Fitting a helical minibinder to a lipocalin-like protein

A surface that mixes charged and oily groups poses a double problem: a binder must cover the hydrophobic patches while offering partners to the polar groups it takes out of water. The site on this lipocalin-like protein from Hymenobacter was such a surface, with aromatic and aliphatic side chains lying among arginines and acidic residues.

Target sequence: MKRTSLLPVLLGLAAGLSSCEKNEELPENIQWLTAKNWRMSANVTTFVYATGNARRDVDNYSVSPACDLDDFWQFAPDHALRIDEGASKCEAAAPQVNLAQWQLDAANHTLSVIGSSVRTYELLELTASTLKFKQDNGLSPLDGAPYYTTYTFTSF

Starting minibinder, 69 residues: QKKEIILEVFKKVEKNGNDKEGVKEIIKAIRKEFDSQEASSLVALLEFLVEEYGPKKAIKKLKEYFERQ

The predicted pose of the binder on its target:
């Protein structure tokens, strides 16, 4: 008589697949990024003159429309990024939430935002309260001098 | 296309001869056609050019910048 002892194997596989911990710790930087909402608190464009000795900073925050300043970002652990228009929209017909994806490459200090196009930023700072990153804008019409924009977001 | 829309605004502004109001119209068009992050960088560039060269030359220089892209 042959024994039908396949039941223990199925039980073992099911137990192994169902043993995932629900409270698995994320890396600390991912915990900070995903725990709170983020609102822009500084926006500065820097022009580097062709000589490389002089810099000019332009404060974009102080001249931004109020409807852009109440936007906030939400990074989800599943890599969804929600960009919420906040209390006011600059255009009434615009969606309240724009959906994108995010990737963080801590080894190379990059944050990527993936929507209709991919934007890759240099990550300058990430703490529980501060997210700072830089966009390279390339060469300006000021004798081909580099210019870049530094964004600061504060959690809330 | 955003580039073509913006260049038509430049042509219109250059014909009007009121360069200060032309700068305001270009800023409005930039904020309408570009997302807030890209618009901020472009507005910073335009306002810096206005400070360096005055509004008439700034409009011309930014138009040429868009034409080269």
């Amino acid at each position: 008589m042959k024994r039908t002892s396949l039941l223990p194997v199925l039980l073992g596989l099911a137990a192994g697949l169902s043993s995932c911990e629900k409270n698995e710790e994320l890396p600390e930087n991912i915990q900070w990024l995903t725990a709170k909402n983020w609102r822009m608190s500084a926006n500065v464009t820097t022009f580097v003159y062709a000589t490389g000795n002089a810099r000019r900073d332009v404060d974009n925050y102080s001249v931004s429309p109020a409807c852009d300043l109440d936007d906030f970002w939400q990074f989800a652990p599943d890599h969804a990024l929600r960009i919420d228009e906040g209390a006011s929209k600059c255009e009434a017909a615009a969606p309240q939430v724009n959906l994108a994806q995010w990737q963080l490459d801590a080894a190379n200090h990059t944050l990527s935002v993936i929507g209709s196009s991919v934007r890759t930023y240099e990550l300058l700072e990430l703490t529980a309260s501060t997210l700072k990153f830089k966009q390279d804008n390339g060469l300006s019409p000021l004798d081909g001098a580099p210019y870049y924009t530094t964004y600061t977001f504060t959690s809330f | 296309q955003k580039k073509e829309i913006i260049l038509e605004v430049f042509k219109k502004v250059e014909k009007n001869g009121n360069d200060k109001e032309g700068v305001k119209e270009i800023i409005k068009a930039i904020r309408k056609e570009f997302d807030s992050q890209e618009a901020s960088s472009l507005v910073a560039l335009l306002e810096f050019l206005v400070e360096e060269y005055g509004p008439k030359k700034a409009i011309k220089k930014l138009k040429e910048y868009f034409e080269r892209q």

The binder's third helix, supported by Tyr65 of its fourth, lay against the target's strands and loops. Each mutant was compared with the parent, meaning the best design up to that point. All structures and effects were computed from predictions of the complex, and none was measured.

The first mutant changed Asp35 to Ser and Glu52 to Phe. Asp35, in a loop, had formed a salt bridge with target Arg119, while Glu52 of the third helix had grazed target Tyr49. With the parent as the baseline, the pair lowered predicted affinity. The mutant could not be placed reliably on the target, so its contacts offered no explanation.

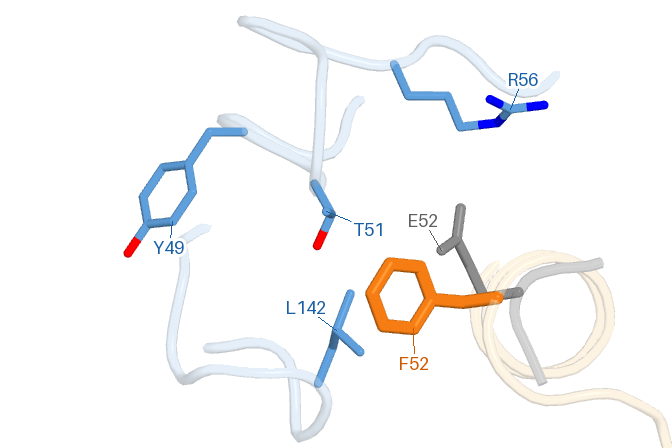
Glu52 to Phe, with the old side chain in gray, the new one in orange, and target Tyr49, Thr51, Arg56 and Leu142 in blue. Here and below, any dashes link polar atoms that lie close in one sampled model; the description keeps to bonds found in a majority of the models.

Early in the third helix, Ser36 to Lys was paired with Glu38 to Asp. The serine had scarcely reached target Asp68, and the glutamate had formed a salt bridge with target Arg119. When both mutations were made, predicted binding went up, and this mutant became the parent. Lys36 formed salt bridges with target Asp68, Asp71 and Glu85, while Asp38 kept the bridge to the arginine. Fuller contact with the acidic patch probably helped, although neither mutation was isolated.

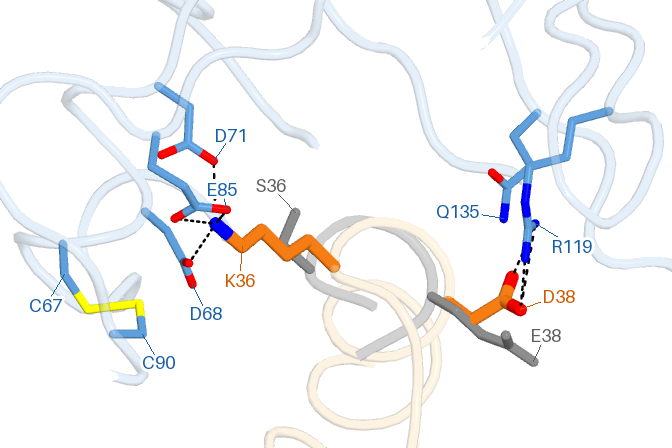
Ser36 to Lys and Glu38 to Asp, with target Asp68, Asp71, Glu85 and Arg119.

Lys36 to Leu and Asp38 to Phe were examined next, replacing those same salt-bridging residues. Modelled binding was essentially unaffected, and the parent was kept. Leu36 rested against target Met40 and Asp68, Phe38 lay against target Arg119, and binder Gln37 gained contact with target Trp73. New packing may have made up for the lost charge pairs.

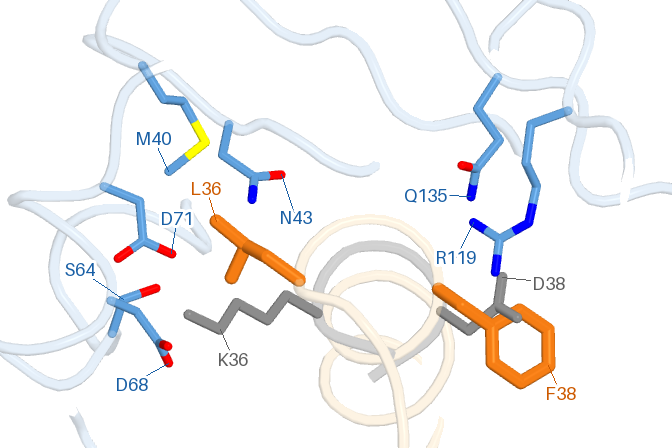
Lys36 to Leu and Asp38 to Phe, with target Met40, Asp68, Asp71 and Arg119.

Glu51 to Pro and Tyr65 to Glu altered a salt-bridge partner of target Arg56 and a ring that rested on target Pro141. The predicted effect was weaker binding. Both new residues made only glancing contact with those partners. Either loss could have mattered, and proline, which lacks a backbone amide hydrogen, may also have disturbed the third helix.

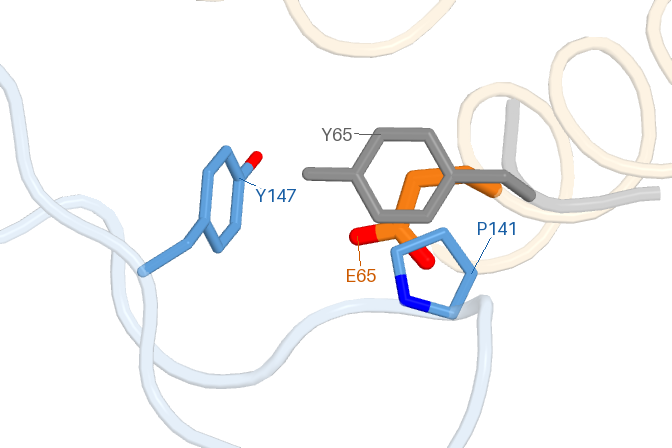
Tyr65 to Glu, with target Pro141 and Tyr147.

Gln37 to Asp was combined with Ala44 to Tyr, both in the third helix. Gln37 had met target Tyr151 through packing and a backbone hydrogen bond, and Ala44 had sat against target Thr45 and Val58. Relative to the parent, the pair sharply lowered predicted affinity. No dependable bound structure emerged. A charge near aromatic residues and a bulky ring in place of a methyl group were both plausible causes.

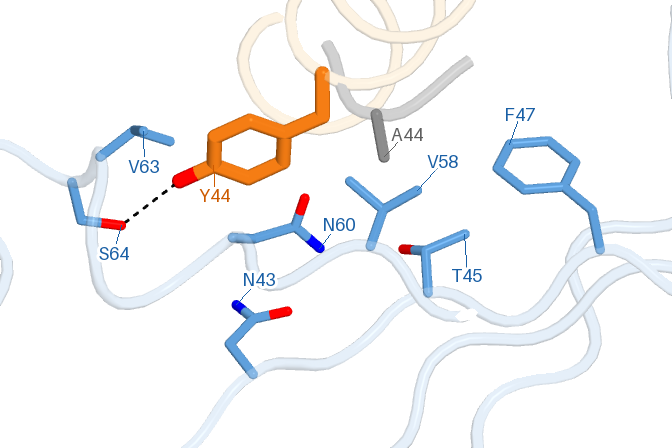
Ala44 to Tyr, with target Thr45, Phe47, Val58 and Asn60.

Gln37 to Met changed only the residue that contacted target Tyr151. When it was made, predicted binding went up, and the mutant became the parent. Met37 kept the backbone hydrogen bond and nestled among target Trp73, Tyr121, Phe133 and Tyr151. A flexible, nonpolar thioether probably suited this aromatic pocket better than an amide, which is costly to remove from water.

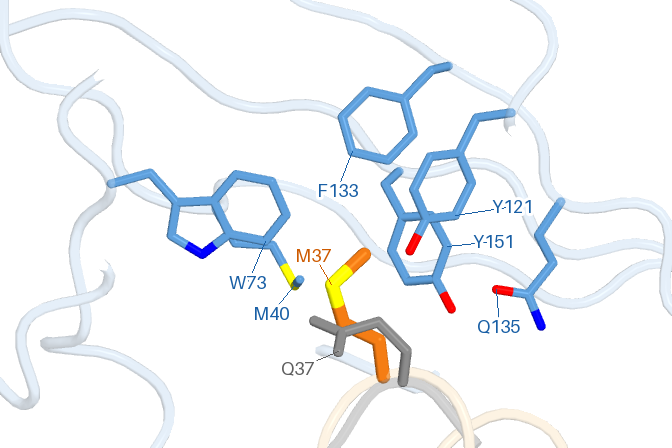
Gln37 to Met, with target Trp73, Tyr121, Phe133 and Tyr151.

Lys36 to Ser and Leu45 to Lys were then examined. Lys36 had engaged the target's acidic patch, and Leu45, midway along the helix, had touched target Phe47, Pro141 and Tyr147. Computed binding was greatly diminished. Ser36 made none of the three salt bridges, and Lys45 retained only target Tyr147, to which it formed a hydrogen bond. Lost charge pairs and a charge placed on a hydrophobic patch may both have contributed.

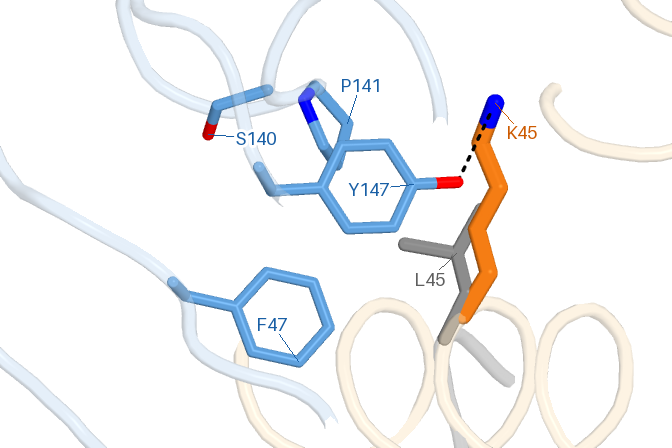
Leu45 to Lys, with target Phe47, Pro141 and Tyr147.

Ala44 to Tyr was next paired with Glu52 to Leu. The alanine had contacted target Thr45 and Val58, and in this parent the glutamate formed a hydrogen bond with target Tyr49. The expected effect was that binding got weaker. The binder shifted, with Tyr44 reaching target Asn60 and Ser64 and Leu52 touching target Leu142. Binder Met37 lost its backbone hydrogen bond, and binder Ser40 lost its contacts with target Asn43 and Asn60, suggesting that the ring had displaced the helix.

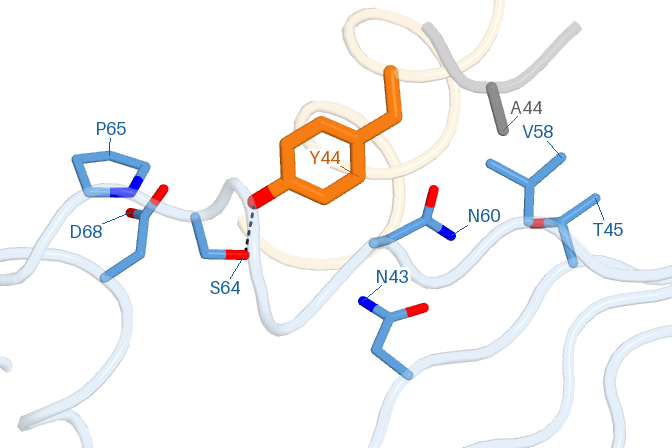
Ala44 to Tyr, with target Thr45, Val58, Asn60 and Ser64.

Lys20 to Glu was made together with Tyr53 to Leu. Lys20, in the second helix, had no lasting contact with the target, while Tyr53, late in the third, had leaned on target Leu142. Against the parent baseline, the pair greatly raised predicted affinity, and both mutations were carried forward. Leu53 kept that contact, Glu20 made none, and binder Glu52 gained packing against target Tyr49 and Leu142. The smaller leucine may have let its neighbor settle closer, but the contacts did not explain so large a gain or show which mutation caused it.

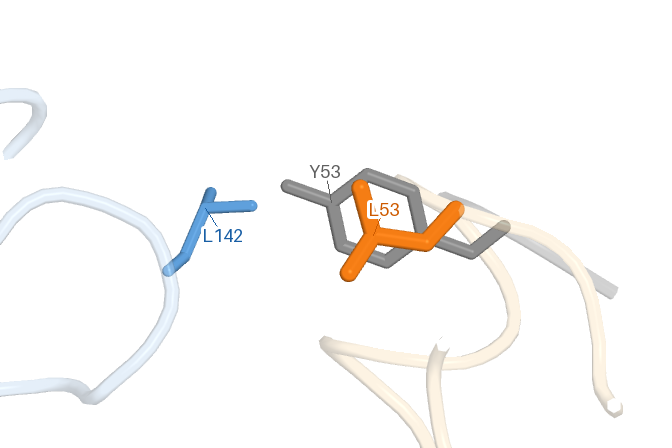
Tyr53 to Leu, with target Leu142.

Asp38 to Asn and Ala44 to Lys replaced a salt-bridge partner of target Arg119 and the methyl group facing target Thr45 and Val58. When both were made, predicted binding went down steeply. Asn38 only brushed target Arg119 and Gln135, and Lys44 lay against target Asn60 instead of the alanine's partners. Binder Met37 again lost its hydrogen bond and Ser40 its contacts, so crowding probably added to the loss of the salt bridge.

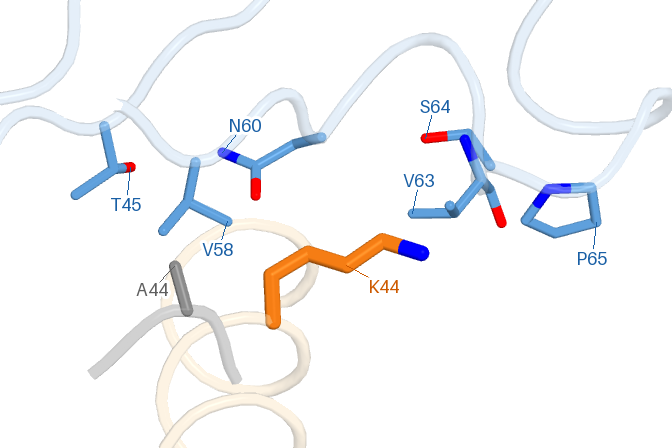
Ala44 to Lys, with target Thr45, Val58 and Asn60.

Asn16 to Ser in the first helix and Leu42 to Asn in the third were examined together. Neither original residue had consistently touched the target. Modelled binding was practically unaffected, and the parent was retained. The replacements also made no stable contacts, which probably accounted for the tolerance.

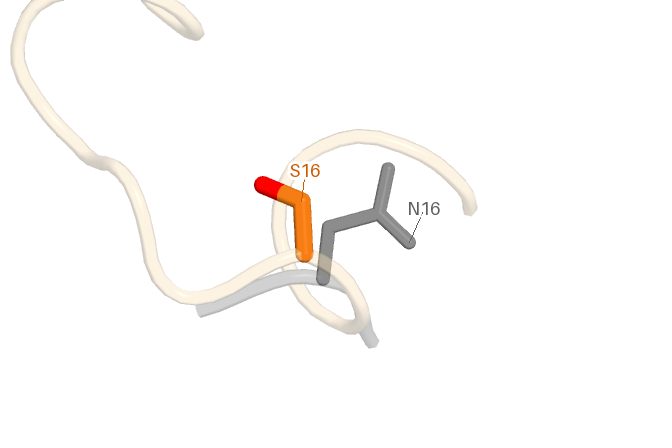
Asn16 to Ser, with no target residue near enough to be drawn.

Another mutant carried Ala44 to Met and Tyr65 to Phe. Ala44 had fitted against target Thr45 and Val58, while Tyr65 had touched target Pro141 and formed a hydrogen bond with target Tyr147. The predicted effect was much weaker binding. Phe65 kept its packing but lost the hydrogen bond. Met44 added target Phe47 and Asn60 to the alanine's contacts, yet the binder's Met37 hydrogen bond and Ser40 contacts vanished once more. Extra packing at one position had apparently come at the expense of the fit earlier in the helix.

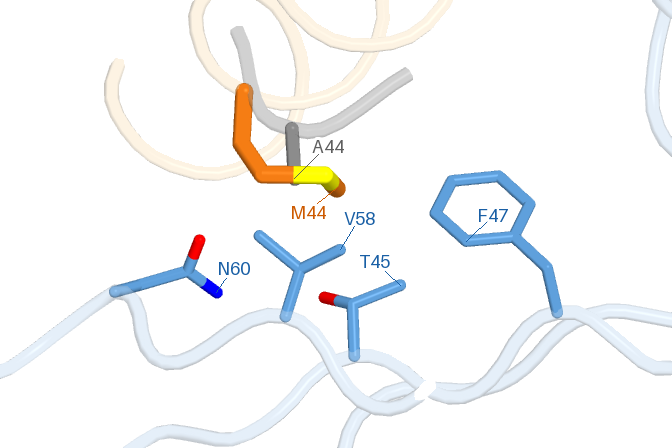
Ala44 to Met, with target Thr45, Phe47, Val58 and Asn60.

Val43 to Ile accompanied Tyr65 to His. Val43, although in the third helix, had no persistent target contact, whereas Tyr65 had engaged target Pro141 and Tyr147. The pair kept predicted affinity near the baseline and was not adopted. Ile43 gained no contact, and His65 still rested on the proline without the hydrogen bond, suggesting that this bond contributed little.

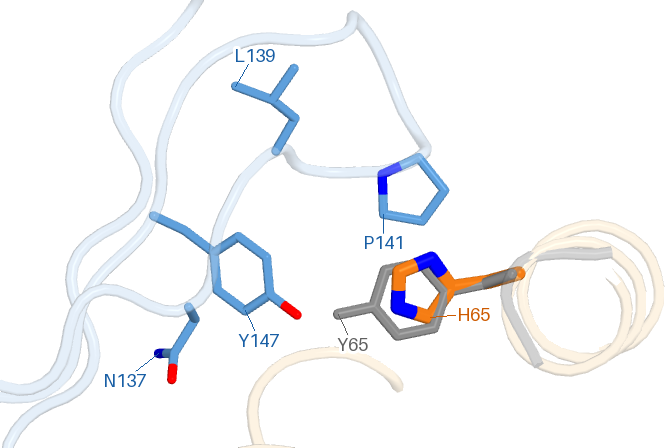
Tyr65 to His, with target Asn137, Leu139, Pro141 and Tyr147.

Lys12 to Glu and Lys15 to Glu reversed two charges in the first helix, where neither lysine had a regular target partner. When both were made, predicted binding stayed about level, and the parent stood. The glutamates found no partners either, so charge on this part of the binder seemed to matter little.

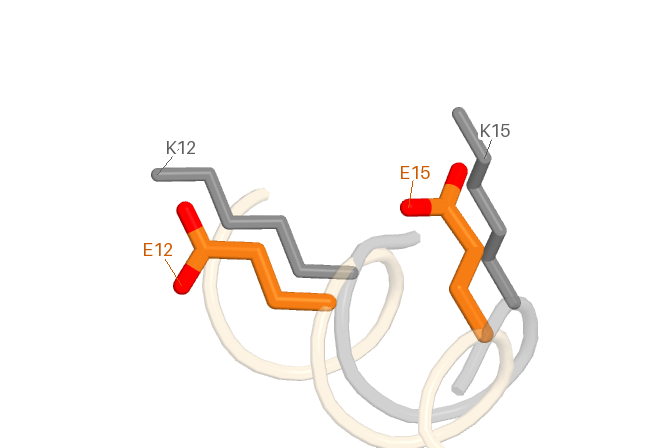
Lys12 to Glu and Lys15 to Glu, with no target residue close enough to appear.

Tyr65 to His was then examined alone, again replacing the ring that met target Pro141 and Tyr147. Computed binding was essentially unaffected, and the tyrosine was retained. His65 preserved the proline contact and lost the hydrogen bond. With no second mutation to mask a cost, this supported the inference that ring packing was sufficient here.

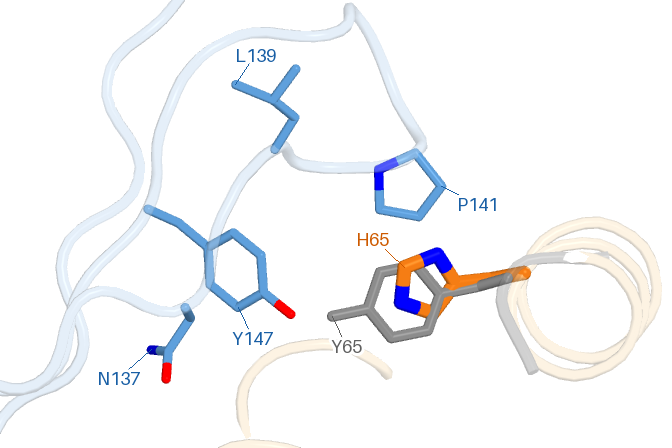
Tyr65 to His, shown beside target Pro141 and Tyr147.

Glu52 to Leu and Tyr65 to Phe replaced the hydrogen-bond partners of target Tyr49 and Tyr147, respectively. The expected effect was weaker binding. Leu52 kept contact with target Leu142 but lost Tyr49 entirely, Phe65 kept only target Pro141, and binder Leu49 lost contact with that proline. Since histidine had shed the hydrogen bond at position 65 without evident cost, position 52 was the likelier cause, although it was not tested alone.

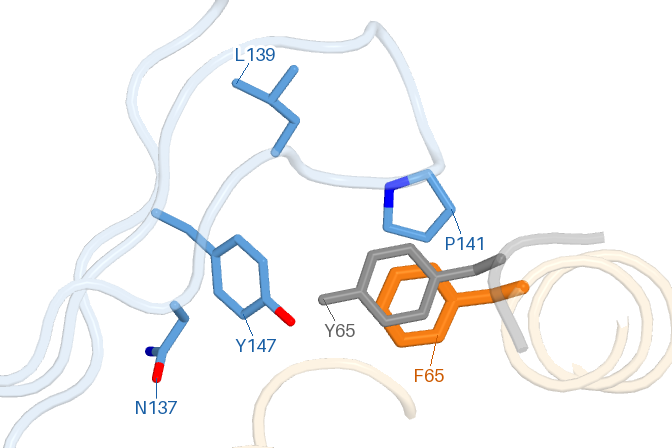
Tyr65 to Phe, with target Asn137, Leu139, Pro141 and Tyr147.

Asn18 to Asp changed a loop residue that had no sustained contact with the target. It left predicted affinity close to the baseline, and the parent was kept. Asp18 likewise made no lasting contact, so its charge probably had little influence on the interface.

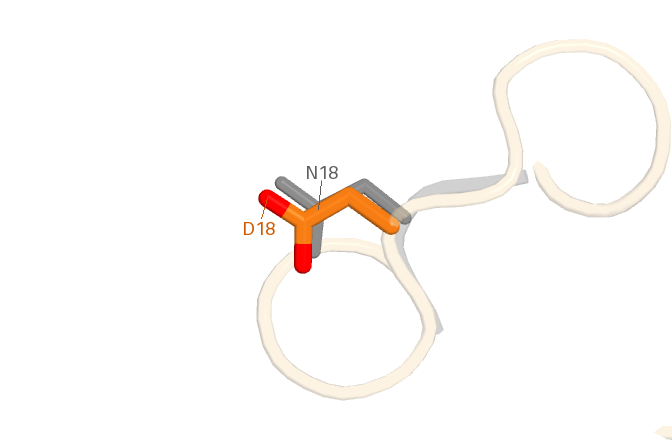
Asn18 to Asp, with no target residue within drawing range.

The best design overall carried Lys20 to Glu, Ser36 to Lys, Gln37 to Met, Glu38 to Asp and Tyr53 to Leu. Its interface was modelled with confidence, and its predicted binding was far stronger than that of the starting design.

Final sequence: QKKEIILEVFKKVEKNGNDEEGVKEIIKAIRKEFDKMDASSLVALLEFLVEELGPKKAIKKLKEYFERQ

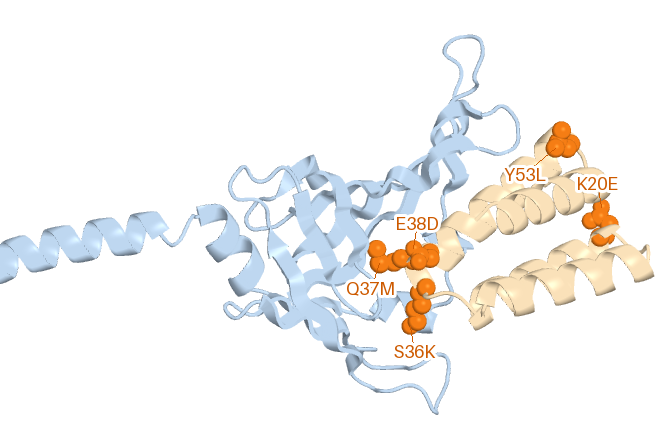
The whole final complex, with the target in pale blue, the binder in pale orange, and side chains that differ from the start as orange spheres.

For this target, the predictions favored a closely seated helix whose chemistry changed along its length. At its beginning, binder Lys36 met the target's acidic patch, and binder Asp35 and Asp38 paired with target Arg119, although hydrophobic residues at 36 and 38 together served about as well. The flexible, nonpolar Met37 in the target's aromatic pocket was the only gain traced to a single mutation. Binder Ser40 and Ser41, never varied, supplied hydrogen bonds to target Asn43 and Thr149.

Farther along, the favored design placed the small Ala44 against target Thr45 and Val58, and the hydrophobic Leu45, Phe48, Leu49 and Leu53 over the patch formed by target Phe47, Pro141 and Leu142. Binder Glu51 and Glu52 provided polar partners for target Arg56 and Tyr49, and either tyrosine or histidine served as the ring at position 65.

The predictions argued most consistently against bulk at binder position 44, since every mutant that enlarged it fared worse, though each carried a second mutation. With the same caveat, they disfavored aspartate at 37, lysine at 45, proline at 51, a hydrophobic residue at 52 and glutamate at 65.